User: The target is the MmyB-like transcription regulator ligand binding domain-containing protein from Agreia.

Target sequence: MHDDAASVRSRAALSDLLASWTTIPAFLCDRFFTVLASNAAAAALSQGFTEGTNLARFAFLEPDVDRGHANWHEASAQMAALLRESLDEHEPDSAVDTIVGELSVHSRDFSVAWADESRRATSRGIVPFDDSPVGRITCSYYMLTVPESDDDVLFIWQPVDEVSRSRLDELIERRRTSESN

Starting minibinder: SEDEIKIYILFLAFLFIVSIFQGQLDEARAVLDVLEEVVDEEQREEVREIKRIIFEEGDVEGGFDRAMDLFAELLEEYGLEEEYRKQARRLFEN

Folding the sequences together gives this model.
């Protein structure tokens, strides 16, 4: 697969915009789930949303991720559906084969989600962030595809209620203070 | 270039809508600041007027309506109406 000049320029433009947003978690990833750009609010919400991280590897393989809650099955089905959709809409790509192979070998949860072809990707979802040092933060997200970009995807997050909003604000502030020290 | 402008316009529209729906007026201003930089002079004056309506006059609804008219014009100019409708339908329809 080959990035073109339009895709590179769109990533840069979106990255600049995201950097100006301090309270709305947002990140851009490619169709293989590599995070290409993220703002400080997104990085505060999850290490899986940091630039350079592959979100699918983080979600399915990282030891400290909680996979025992109900939202996990929805999230895993969503990621598998998106990855399958990426395969169906593009020419064969060894990078996709590599990540699918790695996840299939090392994650039973991925293998189960991948085998369930009845799930379709959605443009919205809800995720609880239970490992937060400020308590559970539950967010919804919107997912937008970037045209003319080989299906790069922008994720925009919002807390679902006032408690989650308050905790997110505190988490962002803690990260700012910690990075200063 | 024209391709860069197209990407900006499409995503600025969605980000503007989301920022307004979340009540995040500082983020909405940031979106309009970027829009002002990427549009031509005639449209730039319209962006400034939208910012005045929202942030100086406090008329968020009036400014939102005017901004959506501007985005509709820009989406049509760059041939992005169908892509916007496709994604807006997925994001905002009940």
């Amino acid at each position: 697969m080959h990035d073109d000049a339009a895709s590179v320029r769109s990533r840069a433009a979106l990255s600049d915009l995201l950097a100006s947003w301090t309270t709305i978690p947002a990140f851009l990833c490619d169709r293989f789930f590599t995070v290409l750009a993220s703002n400080a609010a997104a990085a505060a919400l999850s290490q899986g949303f940091t630039e350079g991280t592959n979100l699918a590897r983080f979600a399915f393989l990282e030891p400290d991720v909680d996979r025992g809650h109900a939202n996990w099955h929805e999230a895993s089905a969503q990621m598998a559906a998106l990855l399958r959709e990426s395969l169906d809409e593009h020419e064969p790509d060894s990078a996709v084969d590599t990540i699918v192979g790695e996840l299939s070998v090392h994650s039973r949860d991925f293998s189960v989600a991948w085998a369930d072809e009845s799930r379709r990707a959605t443009s919205r979802g809800i995720v609880p962030f239970d490992d937060s040092p400020v308590g559970r933060i539950t967010c919804s997200y919107y997912m937008l595809t970037v045209p003319e970009s080989d299906d790069d995807v922008l994720f925009i997050w919002q807390p679902v209620d006032e408690v989650s909003r308050s905790r997110l604000d505190e988490l962002i502030e803690r990260r700012r203070t910690s990075e200063s020290n | 270039s024209e391709d860069e402008i197209k990407i900006y316009i499409l995503f600025l529209a969605f980000l503007f809508i989301v920022s307004i729906f979340q009540g995040q007026l500082d983020e909405a201003r940031a979106v309009l600041d970027v829009l002002e930089e990427v549009v031509d002079e005639e449209q730039r004056e319209e962006v400034r007027e939208i910012k005045r309506i929202i942030f100086e006059e406090g008329d968020v609804e009036g400014g939102f309506d005017r901004a959506m008219d501007l985005f509709a014009e820009l989406l049509e100019e760059y041939g992005l109406e169908e892509e916007y409708r496709k994604q807006a339908r997925r994001l905002f329809e009940n």

Expert: All structures and binding effects discussed here are computed predictions, not measurements.

User: Is binding impaired by F11W with L91F?

Expert: No, predicted binding is preserved, and the starting design stays. Binder F11 lies against target L14, L144, T145, V146, P147 and L154, of which tryptophan keeps only L14 and V146. At binder position 91, phenylalanine keeps leucine's contacts with target Y142 and L144 but loses S123. New contacts elsewhere, such as binder L15 with target L154, may compensate.

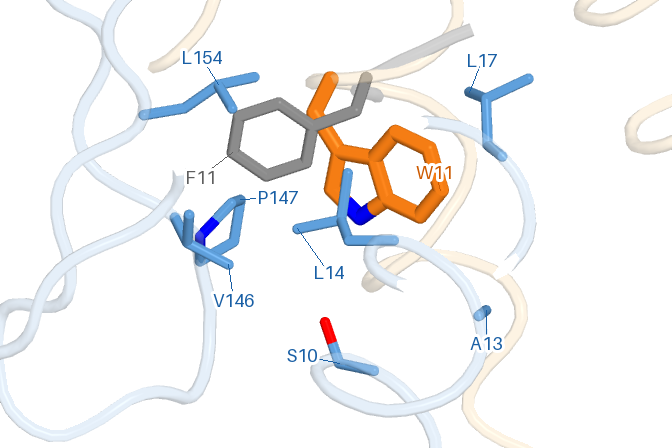
F11W, with the old side chain gray, the new one orange, and target residues including L14, V146 and P147 blue. Each close-up shows one of several predicted models, with close polar atoms joined by dashes; only those that persist from model to model count as bonds in the text.

User: True or false: A30S with L91R would cost the binder some of its binding.

Expert: True, much of the predicted binding is lost. Binder A30 only grazes target W21, while binder L91 rests against target S123, Y142 and L144. The variant has no reliable modelled placement, so its contacts are unknown. A charge on that largely hydrophobic patch could be costly, but neither replacement is tested alone.

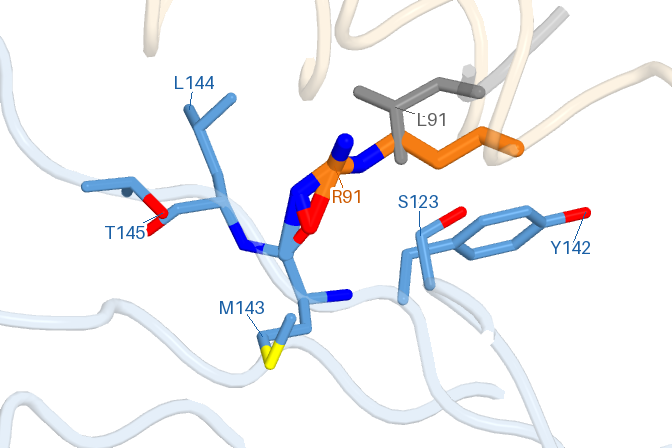
L91R beside target S123, Y142 and L144.

User: What is your verdict on L12S: a help, a hindrance, or neither?

Expert: A help to predicted binding, and this becomes the best design so far. In the binder's first helix, L12 leans on target L17, which serine hardly reaches. The salt bridge from binder K6 to target E148 also disappears, as does binder L91's contact with target S123. These losses do not explain the gain.

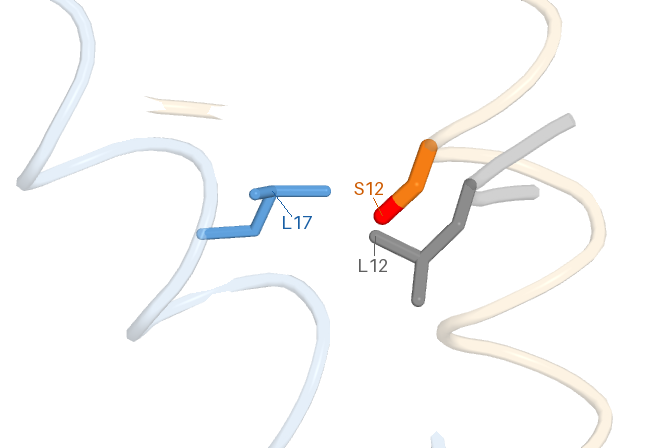
L12S beside target L17.

User: With L15P and Q87M, does the binder become less sticky toward the target?

Expert: Yes, it is predicted to be far less sticky. Binder L15 sits among target L17, W21 and I156, and binder Q87 hydrogen-bonds to the backbone of target T145. No dependable bound structure emerges for the variant. Proline may disrupt the first helix, and methionine's side chain cannot replace that hydrogen bond, so either could contribute.

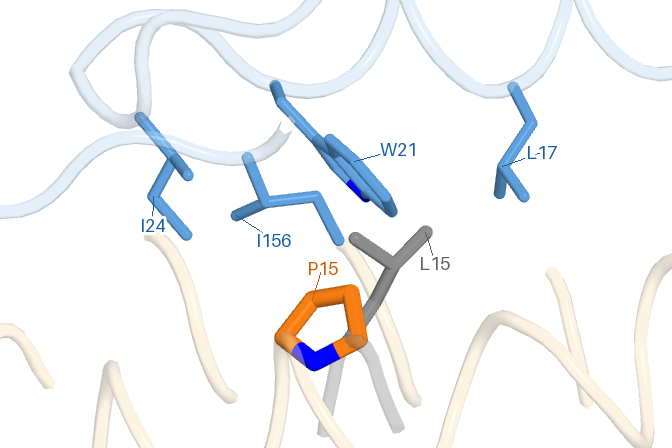
L15P among target L17, W21, I24 and I156.

User: Does E4I with S19L lose or gain affinity relative to the best design so far?

Expert: It loses predicted affinity. Binder position 4 trades contact with target R9 for A13. Binder S19 brushes target W21 and I24, while leucine brushes only I24. Removing an acidic residue beside an arginine may hurt, though this step cannot separate the replacements.

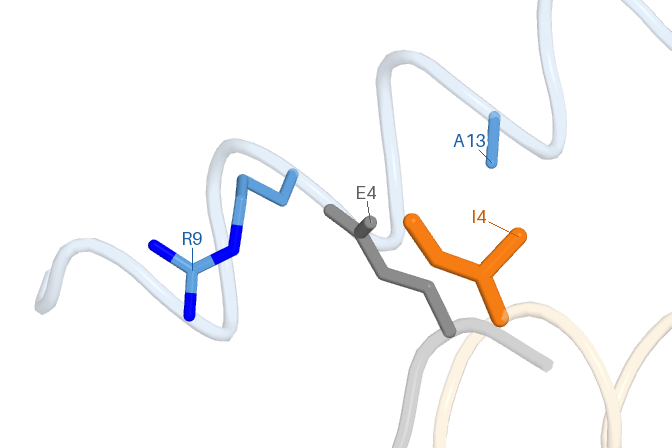
E4I near target R9 and A13.

User: Is binding impaired by E27M with N94W?

Expert: Yes, predicted binding is severely impaired. E27, in the binder's second helix, touches target W21 and I24 and hydrogen-bonds to T22 and T23. Methionine loses those bonds and meets target I24, Q158 and R165. At the binder's end, W94 rests on target R124, which asparagine only skims. Either replacement might favor a poorer seating of the binder.

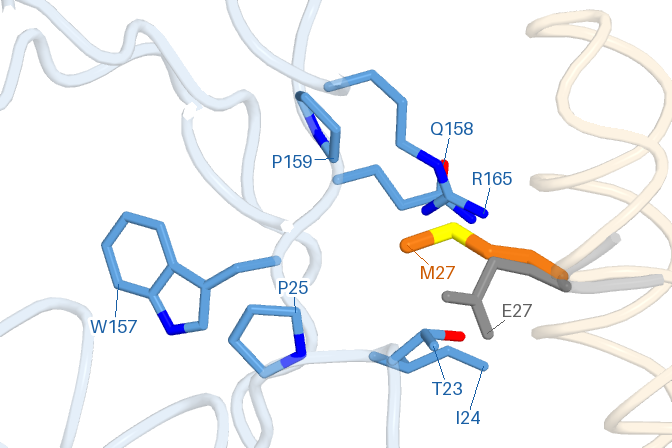
E27M near target I24, Q158 and R165, with the old binder overlaid on the new pose.

User: True or false: L15W would cost the binder some binding.

Expert: False; modelled binding is retained, without a gain to carry forward. Tryptophan keeps leucine's contacts with target W21 and I156, and exchanges L17 for I24 and A26. This hydrophobic patch seems to have room for a larger side chain.

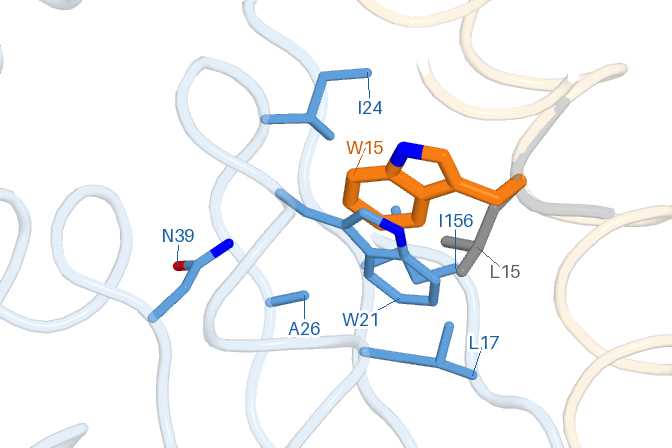
L15W among target W21, I24, A26 and I156.

User: Is L10W with S19F a help, a hindrance, or neither?

Expert: Neither, by prediction, so the pair is left behind. Binder position 10 still touches target P147, and tryptophan adds a hydrogen bond to the backbone of T145. Binder F19 settles against target I24, which serine scarcely reaches. Extra contacts need not add up to a better design.

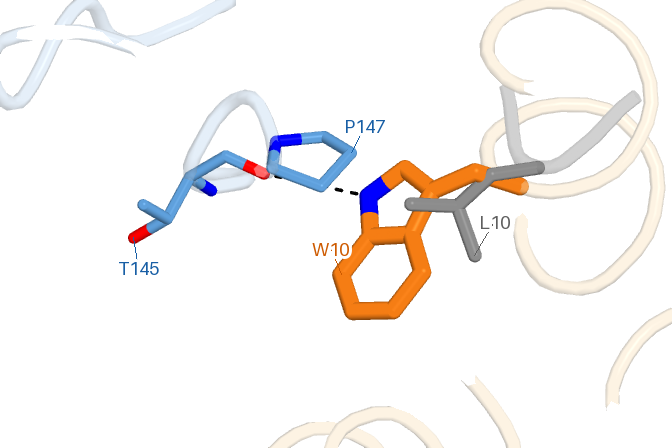
L10W beside target T145 and P147.

User: Does E83R make the binder less sticky?

Expert: Yes, it is expected to be less sticky. In the binder's fifth helix, arginine keeps glutamate's contact with target P147 and adds a salt bridge to E148. However, binder Y8 loses its packing against target L17, as does binder Q87 against target T145. Those losses may outweigh the new charge pair.

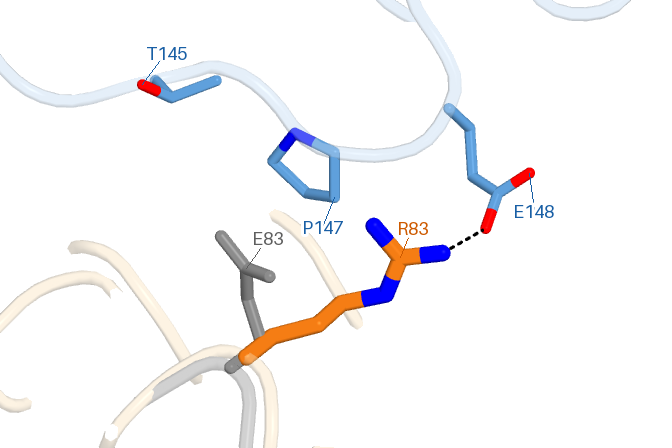
E83R near target T145, P147 and E148.

User: Does Q87N with L91K lose or gain affinity?

Expert: It loses a great deal of predicted affinity. Binder N87 keeps the hydrogen bond to target T145's backbone, while its packing shifts from T145 to L144. Binder K91 touches target Y142 just as leucine does. Burying a charge there may be costly, but the shorter side chain at 87 could also matter.

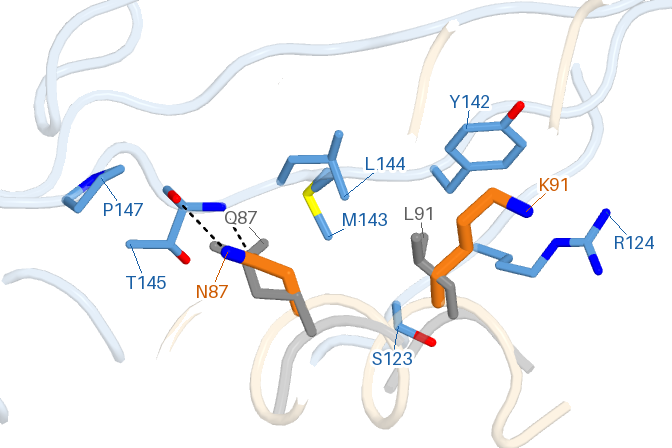
L91K and Q87N near target Y142, L144 and T145.

User: Is binding impaired by D3E?

Expert: No, computed binding is preserved, and the binder keeps D3. Glutamate loses aspartate's salt bridge to target R9 and remains near the like-charged target E148. That bridge therefore appears dispensable.

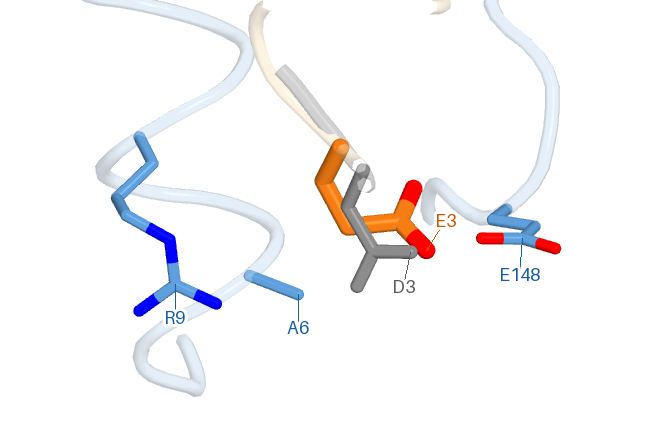
D3E near target A6, R9 and E148.

User: True or false: R90V would cost the binder some binding.

Expert: False; it gains predicted binding and becomes the best design so far, keeping L12S. In the binder's fifth helix, R90 hydrogen-bonds through its backbone to target S123. Valine's backbone bonds to target R124 instead, and the residue nestles against S123 and Y142. A compact nonpolar side chain plausibly suits this surface better. Elsewhere, binder Y8 gains a hydrogen bond to target D16, and binder V18 reaches target I156.

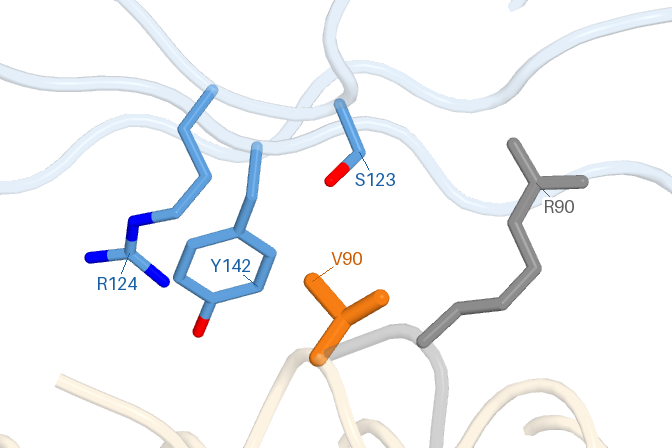
R90V near target S123, R124 and Y142, with the old binder overlaid on the new pose.

User: What is your verdict on I7N with Q22N: help, hindrance, or neither?

Expert: A major hindrance to predicted binding. Binder I7 fits against target S10, A13, L14 and P147, whereas asparagine offers only a hydrogen bond to S10. Binder Q22 touches target I24 and Q158 and hydrogen-bonds to R165 and the backbone of W157; the shorter asparagine bonds only to Q158. Lost nonpolar surface and lost reach may both contribute.

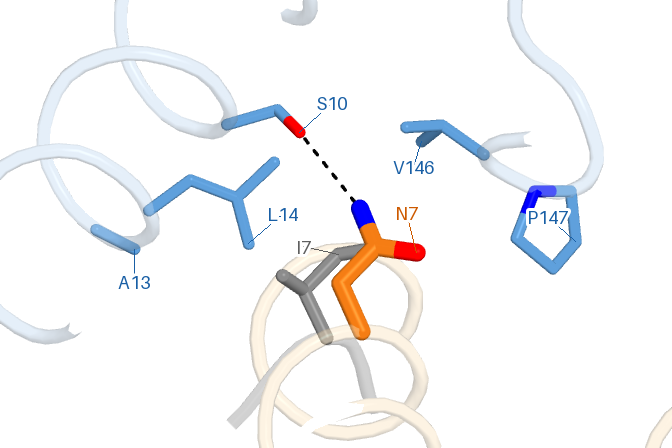
I7N among target S10, A13, L14 and P147.

User: With D3W, does the binder become less sticky?

Expert: Yes, less sticky in the prediction. Tryptophan gives up the salt bridge to target R9, lies against A6 and E148, and hydrogen-bonds to S10 and the backbone of A6. Since D3E loses the same bridge harmlessly, the bulky ring or the missing negative charge is a likelier cause.

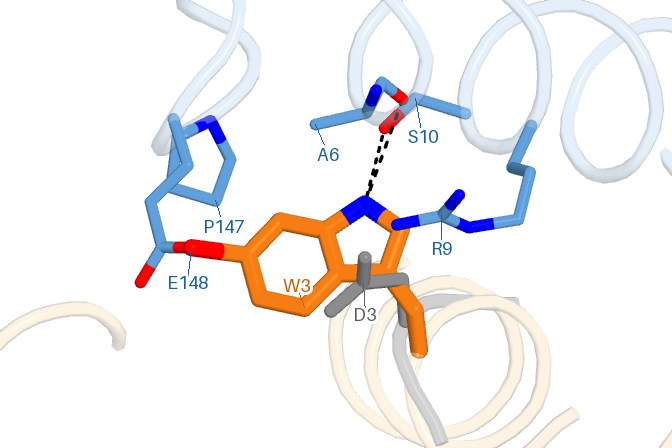
D3W near target A6, R9, S10 and E148.

User: Does L15V lose or gain affinity relative to the best design so far?

Expert: Its predicted affinity falls sharply. Both side chains touch target W21 and I156, so the immediate partners do not explain it. Elsewhere, binder I7 and Y8 lose contact with target A13, and binder E4 leaves target R9 and lies near the like-charged D16. Valine is shorter and less suited to helices than leucine or tryptophan, and may alter how the first helix sits.

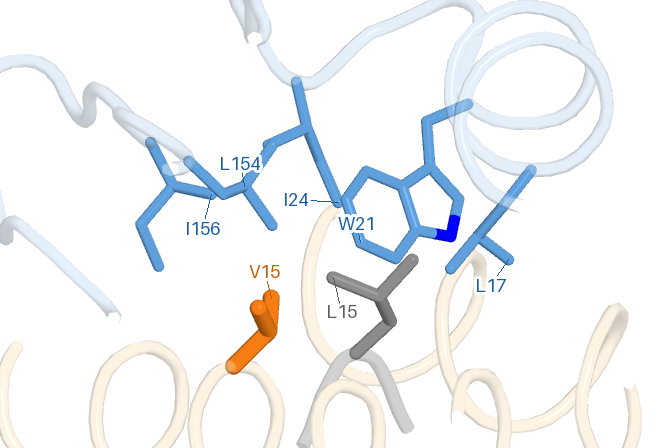
L15V among target L17, W21 and I156.

User: Is binding impaired by F14L with E27A?

Expert: Not at all; predicted binding is enhanced, and both replacements join the best design so far. Binder F14 rests on target L144, which leucine only grazes. Binder A27 keeps contact with target W21 and I24 but gives up glutamate's hydrogen bonds to T22 and T23. Meanwhile, binder Q24 meets target R165, binder K86 hydrogen-bonds to target T145, and binder V90 reaches target L144. Smaller side chains may let the surfaces settle together, though neither replacement can be credited alone.

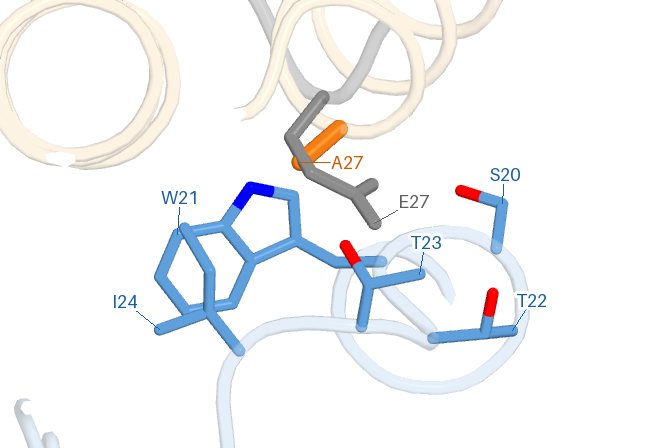
E27A beside target W21, T22, T23 and I24.

User: True or false: S12D would cost the binder some binding.

Expert: True, and the predicted loss is large. Serine and aspartate both make only glancing contact with target L17. However, binder Y8 loses its packing against target D16, binder V18 leaves target I24, and binder K86 loses its bond to target T145. A negative charge may be poorly accommodated beside that nonpolar leucine.

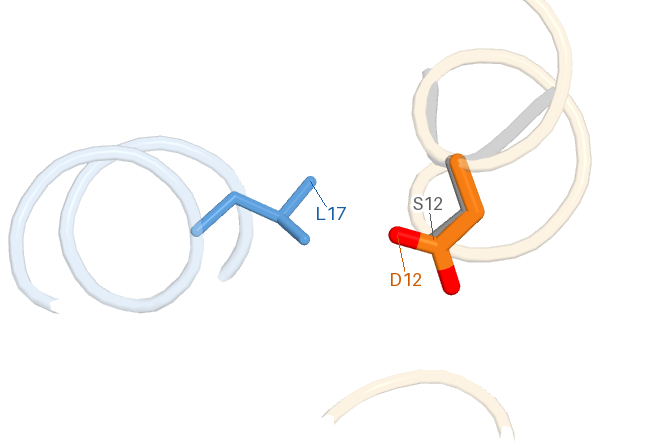
S12D beside target L17.

User: Which design is best overall, and what does this target want from a binder?

Expert: The best carries L12S, F14L, E27A and R90V. It is predicted to bind far better than the start, with a confidently modelled interface.

Final sequence: SEDEIKIYILFSALLFIVSIFQGQLDAARAVLDVLEEVVDEEQREEVREIKRIIFEEGDVEGGFDRAMDLFAELLEEYGLEEEYRKQARVLFEN

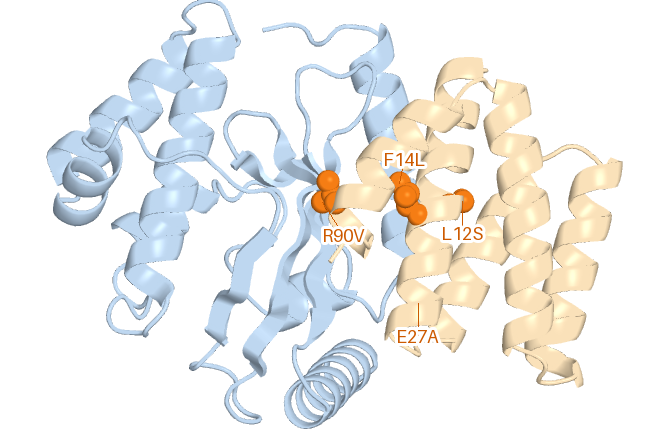
The final complex, with the target pale blue, the binder pale orange, and side chains that differ from the start as orange spheres.

The predictions favor a hydrophobic face on the binder's first helix. Binder I7 and F11 cover the target surface around L14 and P147, and binder L15 meets target W21 and I156. Position 15 accepts leucine or tryptophan, but valine fares badly. Around this core, binder Y8 hydrogen-bonds to target D16, binder Q22 to target W157 and R165, and binder K86 and Q87 to target T145.

They also favor nonpolar residues at binder positions 90 and 91, facing target S123, Y142 and L144, and a small, neutral serine at binder position 12. Leucine at 14 and alanine at 27 are favored as a pair.

On the binder, the predictions argue against aspartate at 12, tryptophan at 3 and arginine at 83. Paired replacements also cast doubt on proline at 15, positive charge at 91, methionine at 27 and asparagine at 7 or 22. Overall, they favor a well-fitted nonpolar surface over simply adding bulk, hydrogen bonds or salt bridges.